# Nanobody substitutions against a putative Se/S carrier protein-like domain-containing protein from Bacillota

Target sequence: MLDKTFILFSFEKFEEPAAALDKLKDLEKARLIPLPSQIDAGCGFALRILERDLPLALNRLTKRDYDGIFLMKRDKNGRMLIEKYVF

Starting nanobody, numbered sequentially along the chain: QVQLQESGGGLVQAGGSLRLSCTTSGRTDSIYFLSWFRQAPGEEREFVGAIRASDGRTDYADSVKGRFTISRDNAKNTFYLQMNSLKTEDTAVYYCAAIALDLRVRGSPVVYWGQGTQVTVSS

This is the structural model for those sequences.
Amino acid sequence: MLDKTFILFSFEKFEEPAAALDKLKDLEKARLIPLPSQIDAGCGFALRILERDLPLALNRLTKRDYDGIFLMKRDKNGRMLIEKYVF
Amino acid sequence: QVQLQESGGGLVQAGGSLRLSCTTSGRTDSIYFLSWFRQAPGEEREFVGAIRASDGRTDYADSVKGRFTISRDNAKNTFYLQMNSLKTEDTAVYYCAAIALDLRVRGSPVVYWGQGTQVTVSS
Repeated sequence: MLDKTFILFSFEKFEEPAAALDKLKDLEKARLIPLPSQIDAGCGFALRILERDLPLALNRLTKRDYDGIFLMKRDKNGRMLIEKYVF
Repeated sequence: QVQLQESGGGLVQAGGSLRLSCTTSGRTDSIYFLSWFRQAPGEEREFVGAIRASDGRTDYADSVKGRFTISRDNAKNTFYLQMNSLKTEDTAVYYCAAIALDLRVRGSPVVYWGQGTQVTVSS
């Protein structure tokens, strides 16, 4: 893995996280997590996947399926960093 | 915006080697990382390995670690998948995929896929 980097998808609507996870459930590390406090979104859950799985995720999800995409990575001191992508 | 073209697939005996190429064109400076995936008949497409464009760091699926190596030639805008010690279970269509960040277009990142190249490993 690329330095234990994860991708987070954020969502606007309550029903969207479970529907998105259903499309990605064959990916070993795909799971819902509580939305990190650094992210401002309408729904309190995020979908986490391994960064290496992003091409498959974007092949299966459309832009209607999520609100935002973020990188979640660990710095050299072990602290978790979250960086949003500009949409 | 980014176009990908795989080449180098073919028939090879188990234990043999093959090198795949993924030639990139268009907005190649927007590529964040490049990945190889593969798909056997009747199966889902699966991760093989990836290389991050900024620093060249690589990651591989456990099933190919130690046998497959990703490299790049920036002058040729080409990424390579060197496959050694091939096994019959490596038989699949191999795809390259690029995740690109285009700051001029809303909705980044974007994925681009190549068309695939067949690798067949005979016993």

Every structure and every effect on binding described here comes from computation rather than experiment.

## CDR1 and CDR2 beside target E51

Round 1 tries F33→Y + R52→Y. Binder F33 rests against target E51 and P55, while binder R52 only grazes target L2. The pair is predicted to be harmless but no help, and the starting design remains the parent sequence. Both tyrosines hydrogen-bond to target E51, Y33 through that residue's backbone. Such bonds may do little more than replace those made with water.

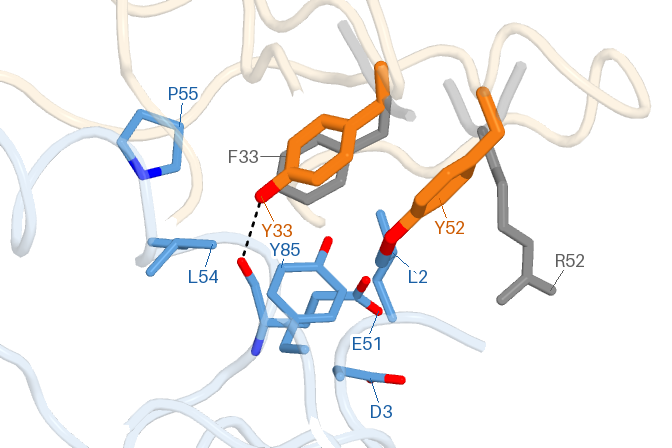
F33→Y + R52→Y near target L2, E51 and P55, with old side chains in gray, new ones in orange and target residues in blue. The close-ups each come from a single predicted structure, whose polar contacts are dashed; only those that persist from model to model count as bonds in the text.

## The target helix around P55 and its surroundings

Round 2 makes I99→V in CDR3, where the isoleucine contacts target L54 and P55. The modelled interface improves, and V99 joins the parent sequence. Valine keeps the P55 contact, and binder Y32 gains a hydrogen bond to target E51. Removing one carbon may let the nanobody settle more comfortably against the helix.

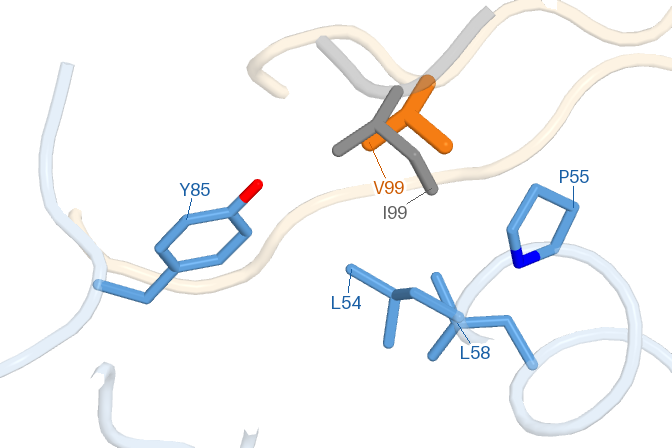
I99→V beside target L54, P55 and L58.

Round 3 combines R52→V + V111→W. Binder R52 now brushes target E51, and V111 in CDR3 lies against target P55 and L58. The combination is predicted to impair binding severely and is dropped. The variant cannot be placed reliably on the target. Tryptophan may be too large for the space beside the helix, though the loss of the arginine could also contribute.

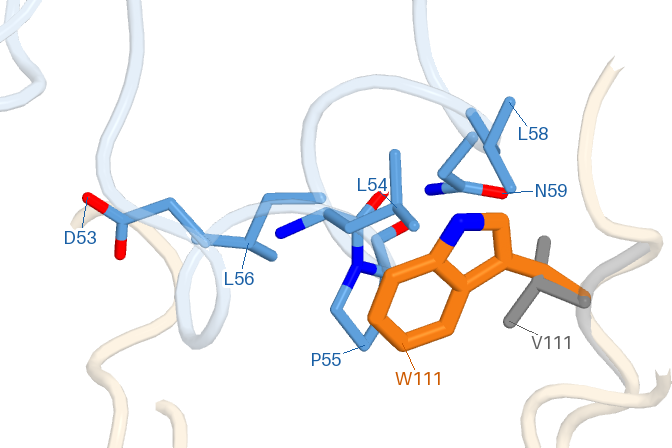
V111→W laid onto the parent sequence's pose, near target P55, L58 and N59.

Round 4 tests R57→M at a CDR2 position with no lasting target contact. Predicted binding is about the same, so the parent sequence stands. The methionine reaches target M1, but a contact with a probably mobile chain end may be worth little.

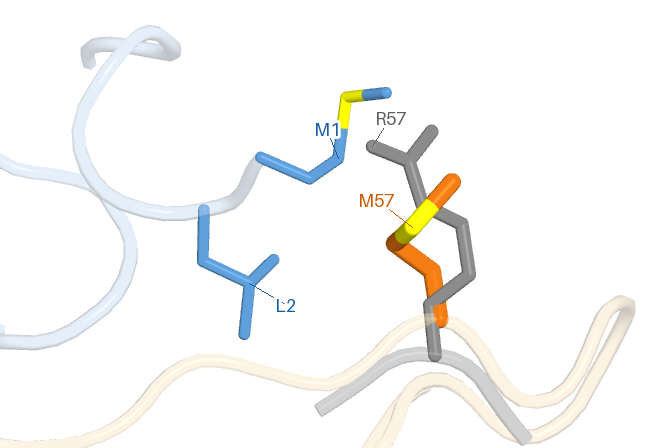
R57→M near target M1 and L2.

Round 5 makes V111→Y, replacing the valine that meets target P55 and L58. The modelled interface deteriorates sharply, and valine stays. No dependable binding arrangement emerges. Here a single substitution is responsible, which suggests that an aromatic ring does not fit at binder position 111.

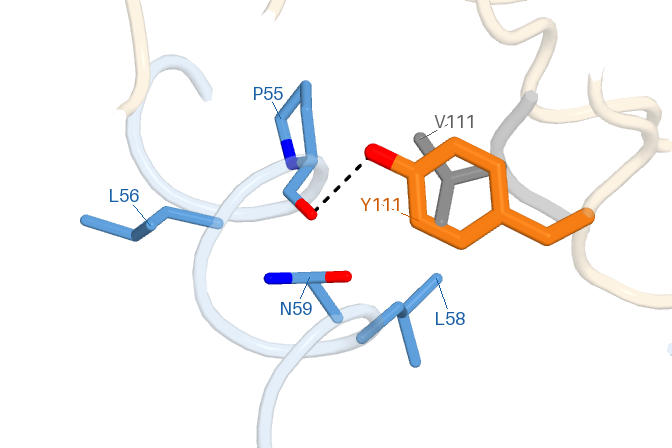
V111→Y beside target P55, L56, L58 and N59.

Round 6 pairs A97→I + V99→I in CDR3. A97 just reaches target P55, and V99 sits against it. The pair is predicted to be harmful and is not kept. Both isoleucines contact P55, and I99 also meets target L54 and L58. Binder Y60 gains a backbone hydrogen bond to target R52, while binder Y32 loses its bond to target E51. The added bulk may shift the nanobody into a poorer fit despite the new contacts.

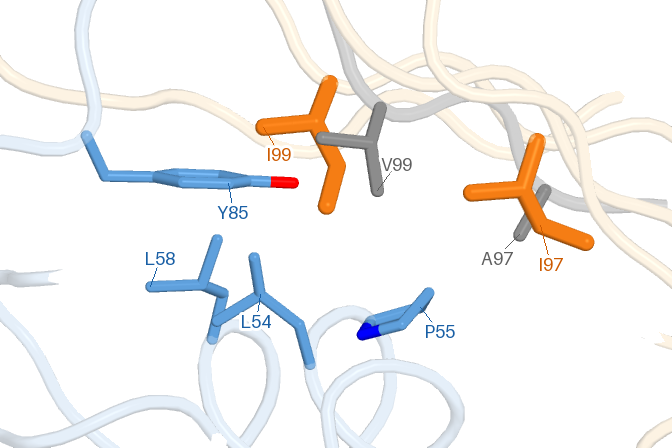
A97→I + V99→I beside target L54, P55 and L58.

Round 7 tries V99→I + V111→I. Both valines touch target P55, and V111 also touches target L58. A large loss of binding is predicted, so both valines remain. The variant has no trustworthy placement. Since the starting design accommodates I99, the likely problem is the extra carbon at position 111, alone or together with that at 99.

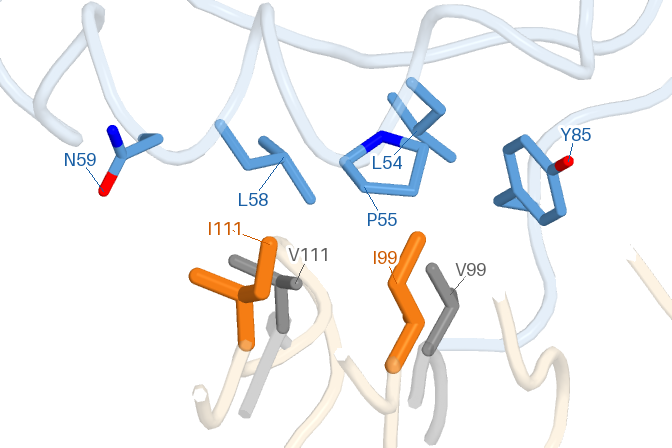
V99→I + V111→I near target L54, P55, L58 and N59.

Round 8 makes R57→K, where the binder's arginine has no steady partner on the target. The substitution is predicted to be harmless, and the parent sequence is unchanged. Lysine preserves the charge and only skims target M1, which probably explains the indifference.

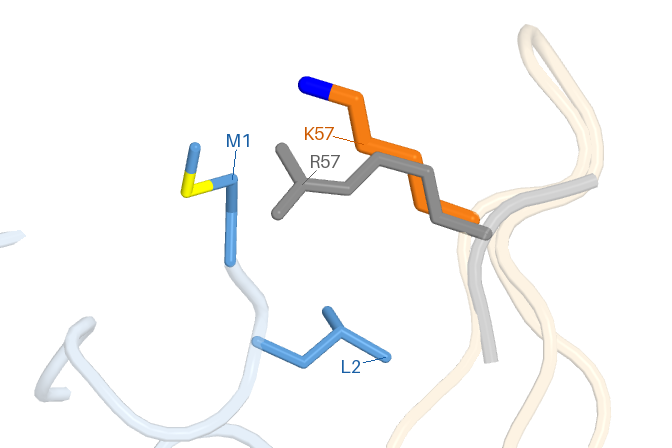
R57→K near target M1 and L2.

Round 9 introduces S35→Y + G107→W. S35 in CDR1 lightly touches target P55, as G107 in CDR3 does target V86. The pair is predicted to be very harmful and is discarded. Without a reliable model of the complex, the cause is uncertain: tyrosine could crowd the helix, or CDR3 could need the flexibility of glycine.

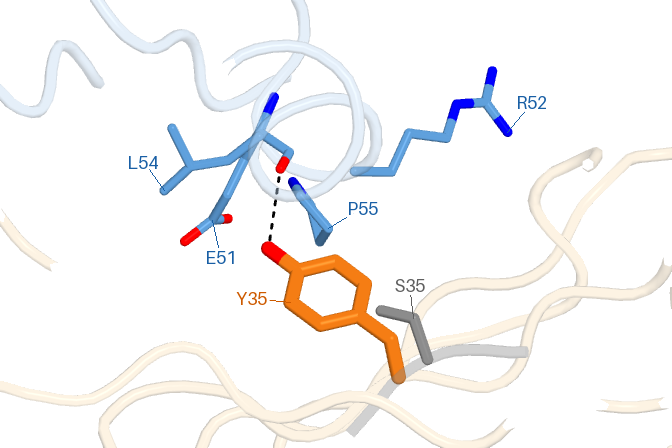
S35→Y near target E51, R52, L54 and P55.

## CDR1 and CDR3 from the helix to the target's C-terminus

Round 10 combines F33→L + V110→D. Binder F33 contacts target E51 and P55, while V110 in CDR3 makes only glancing contact with target L58. This is predicted to improve binding, and both substitutions enter the parent sequence. L33 keeps the P55 contact, D110 forms a salt bridge with target K63, and binder V99 now reaches L58. Trading an underused hydrophobic group for a charge pair is a plausible benefit, but the smaller leucine may matter too.

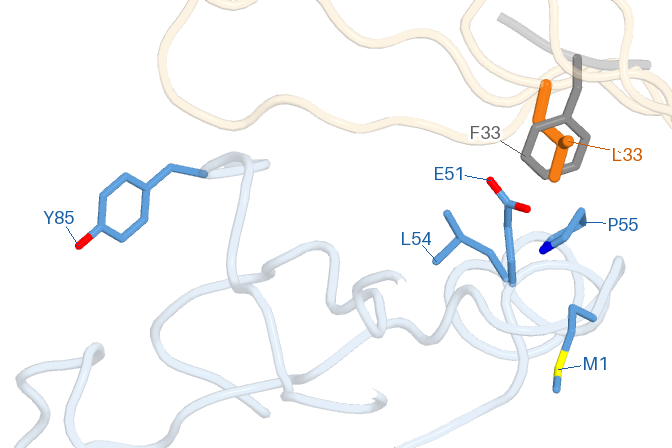
F33→L beside target E51, L54 and P55.

Round 11 tests Y32→L + L101→F. Y32 in CDR1 hydrogen-bonds to target E51 and lies against it and target L54, while L101 in CDR3 now only grazes target V86. The pair is predicted to be helpful and is carried forward. L32 contacts a different patch, target Y85, V86 and F87. F101 also settles against V86, and binder L33 picks up target E51. Covering the hydrophobic C-terminus probably outweighs the lost hydrogen bond, although neither substitution can be credited alone.

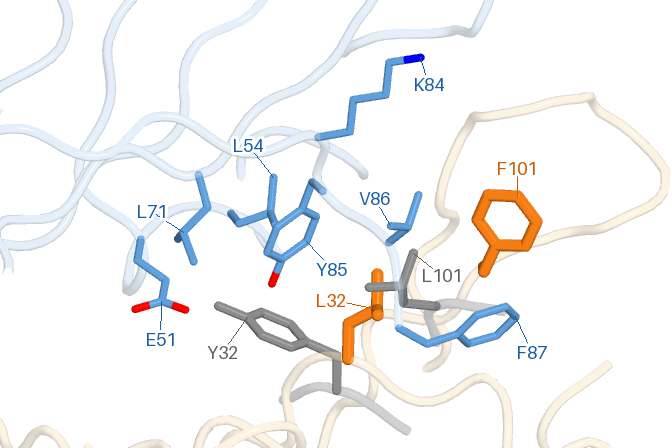
Y32→L + L101→F among target E51, L54, Y85, V86 and F87.

## The center and edges of the CDR2 and CDR3 contacts

Round 12 makes R52→N + V99→T. By now binder R52 forms a salt bridge with target E51, hydrogen-bonds to target T5 and lies against target L71, though near the like charge of target K73. Binder V99 contacts target L54, P55 and L58. The modelled interface deteriorates greatly, and the parent sequence stands. No credible placement is found. Asparagine lacks arginine's reach and charge, and threonine brings a hydroxyl into a nonpolar site, so either could be responsible.

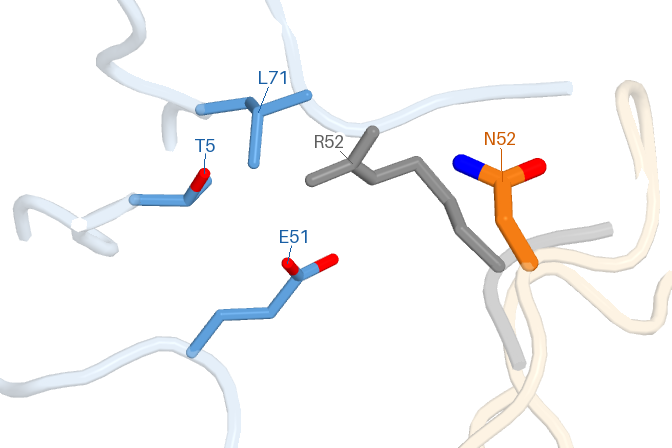
R52→N laid onto the parent sequence's pose, near target T5, E51 and L71.

Round 13 tries D102→S at a CDR3 position that makes no consistent target contact. The predicted effect is neutral, and aspartate is retained. Serine also stays clear of the target. Binder L32 loses its contact with target V86, and binder D110 its salt bridge with target K63, which suggests that neither is essential.

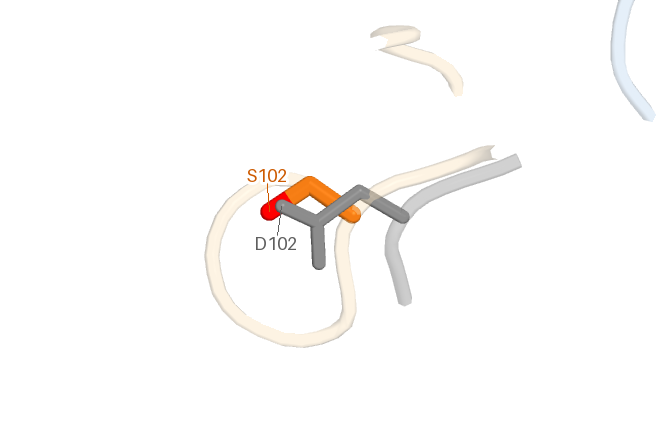
D102→S, with no target residue close enough to be drawn.

Round 14 makes V99→S, replacing the valine against target L54, P55 and L58. It is predicted to impair binding, so valine stays. Serine holds only the L54 contact, and binder L33 now touches that residue too. With isoleucine also less favorable, the site appears to need a nonpolar side chain of about valine's size.

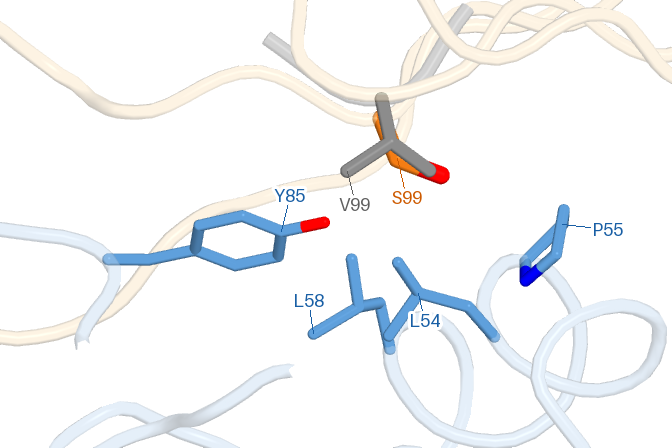
V99→S beside target L54, P55 and L58.

Round 15 tests A97→M, where the binder's alanine is in marginal contact with target P55. The substitution is predicted to be strongly harmful and is rejected. The variant cannot be positioned with confidence. As the I97 variant also hints, there may be little room for anything larger than alanine.

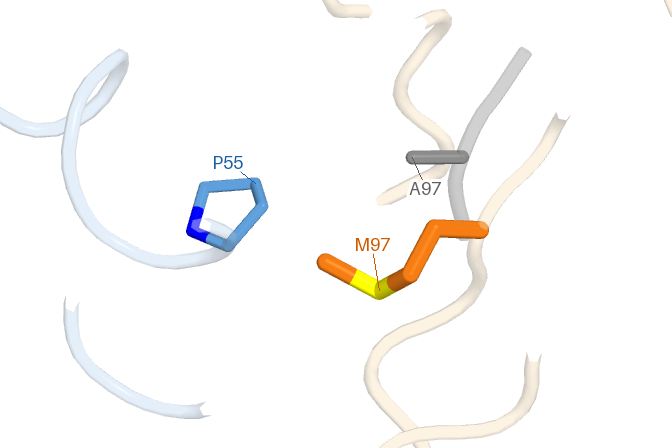
A97→M beside target P55.

Round 16 revisits R57→K, with the binder's arginine now brushing target L2. Modelled binding hardly changes, and the parent sequence is kept. Lysine makes no steady contact, and binder L32 loses touch with target V86. Position 57 again seems peripheral.

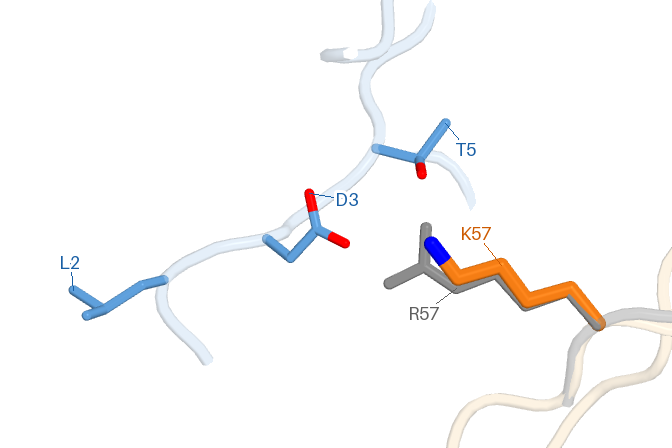
R57→K near target L2, D3 and T5.

## The whole interface

The best design carries Y32→L + F33→L + I99→V + L101→F + V110→D and is predicted to bind far better than the starting nanobody.

Final sequence: QVQLQESGGGLVQAGGSLRLSCTTSGRTDSILLLSWFRQAPGEEREFVGAIRASDGRTDYADSVKGRFTISRDNAKNTFYLQMNSLKTEDTAVYYCAAVAFDLRVRGSPDVYWGQGTQVTVSS

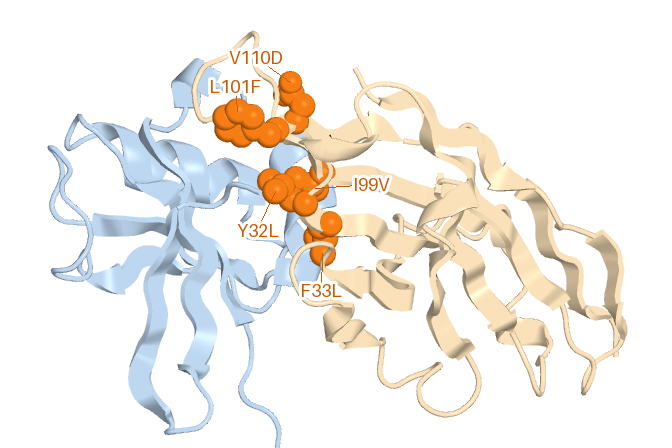
The final complex, with the target in pale blue, the binder in pale orange and side chains that differ from the start as orange spheres.

The predictions favor a close, nonpolar fit around target L54, P55, L56 and L58. Valines at binder positions 99 and 111 supply it, together with framework F37 and W113, which no round varies. Also untested are binder F47, D59 and Y60, which surround target R52.

Around this center, the favored design has hydrophobic L32 and F101 against the target's C-terminus, L33 and a long, positive R52 at target E51, and an acidic D110 near target K63. The evidence for these comes from paired substitutions, and the K63 salt bridge appears dispensable. The changes tried at binder positions 57 and 102 offer no predicted gain.

The predictions argue against larger side chains at binder positions 97 and 111, a larger or polar one at 99, and bulky aromatics at 35 and 107 together. Near target P55, they favor matching the available space over adding contacts.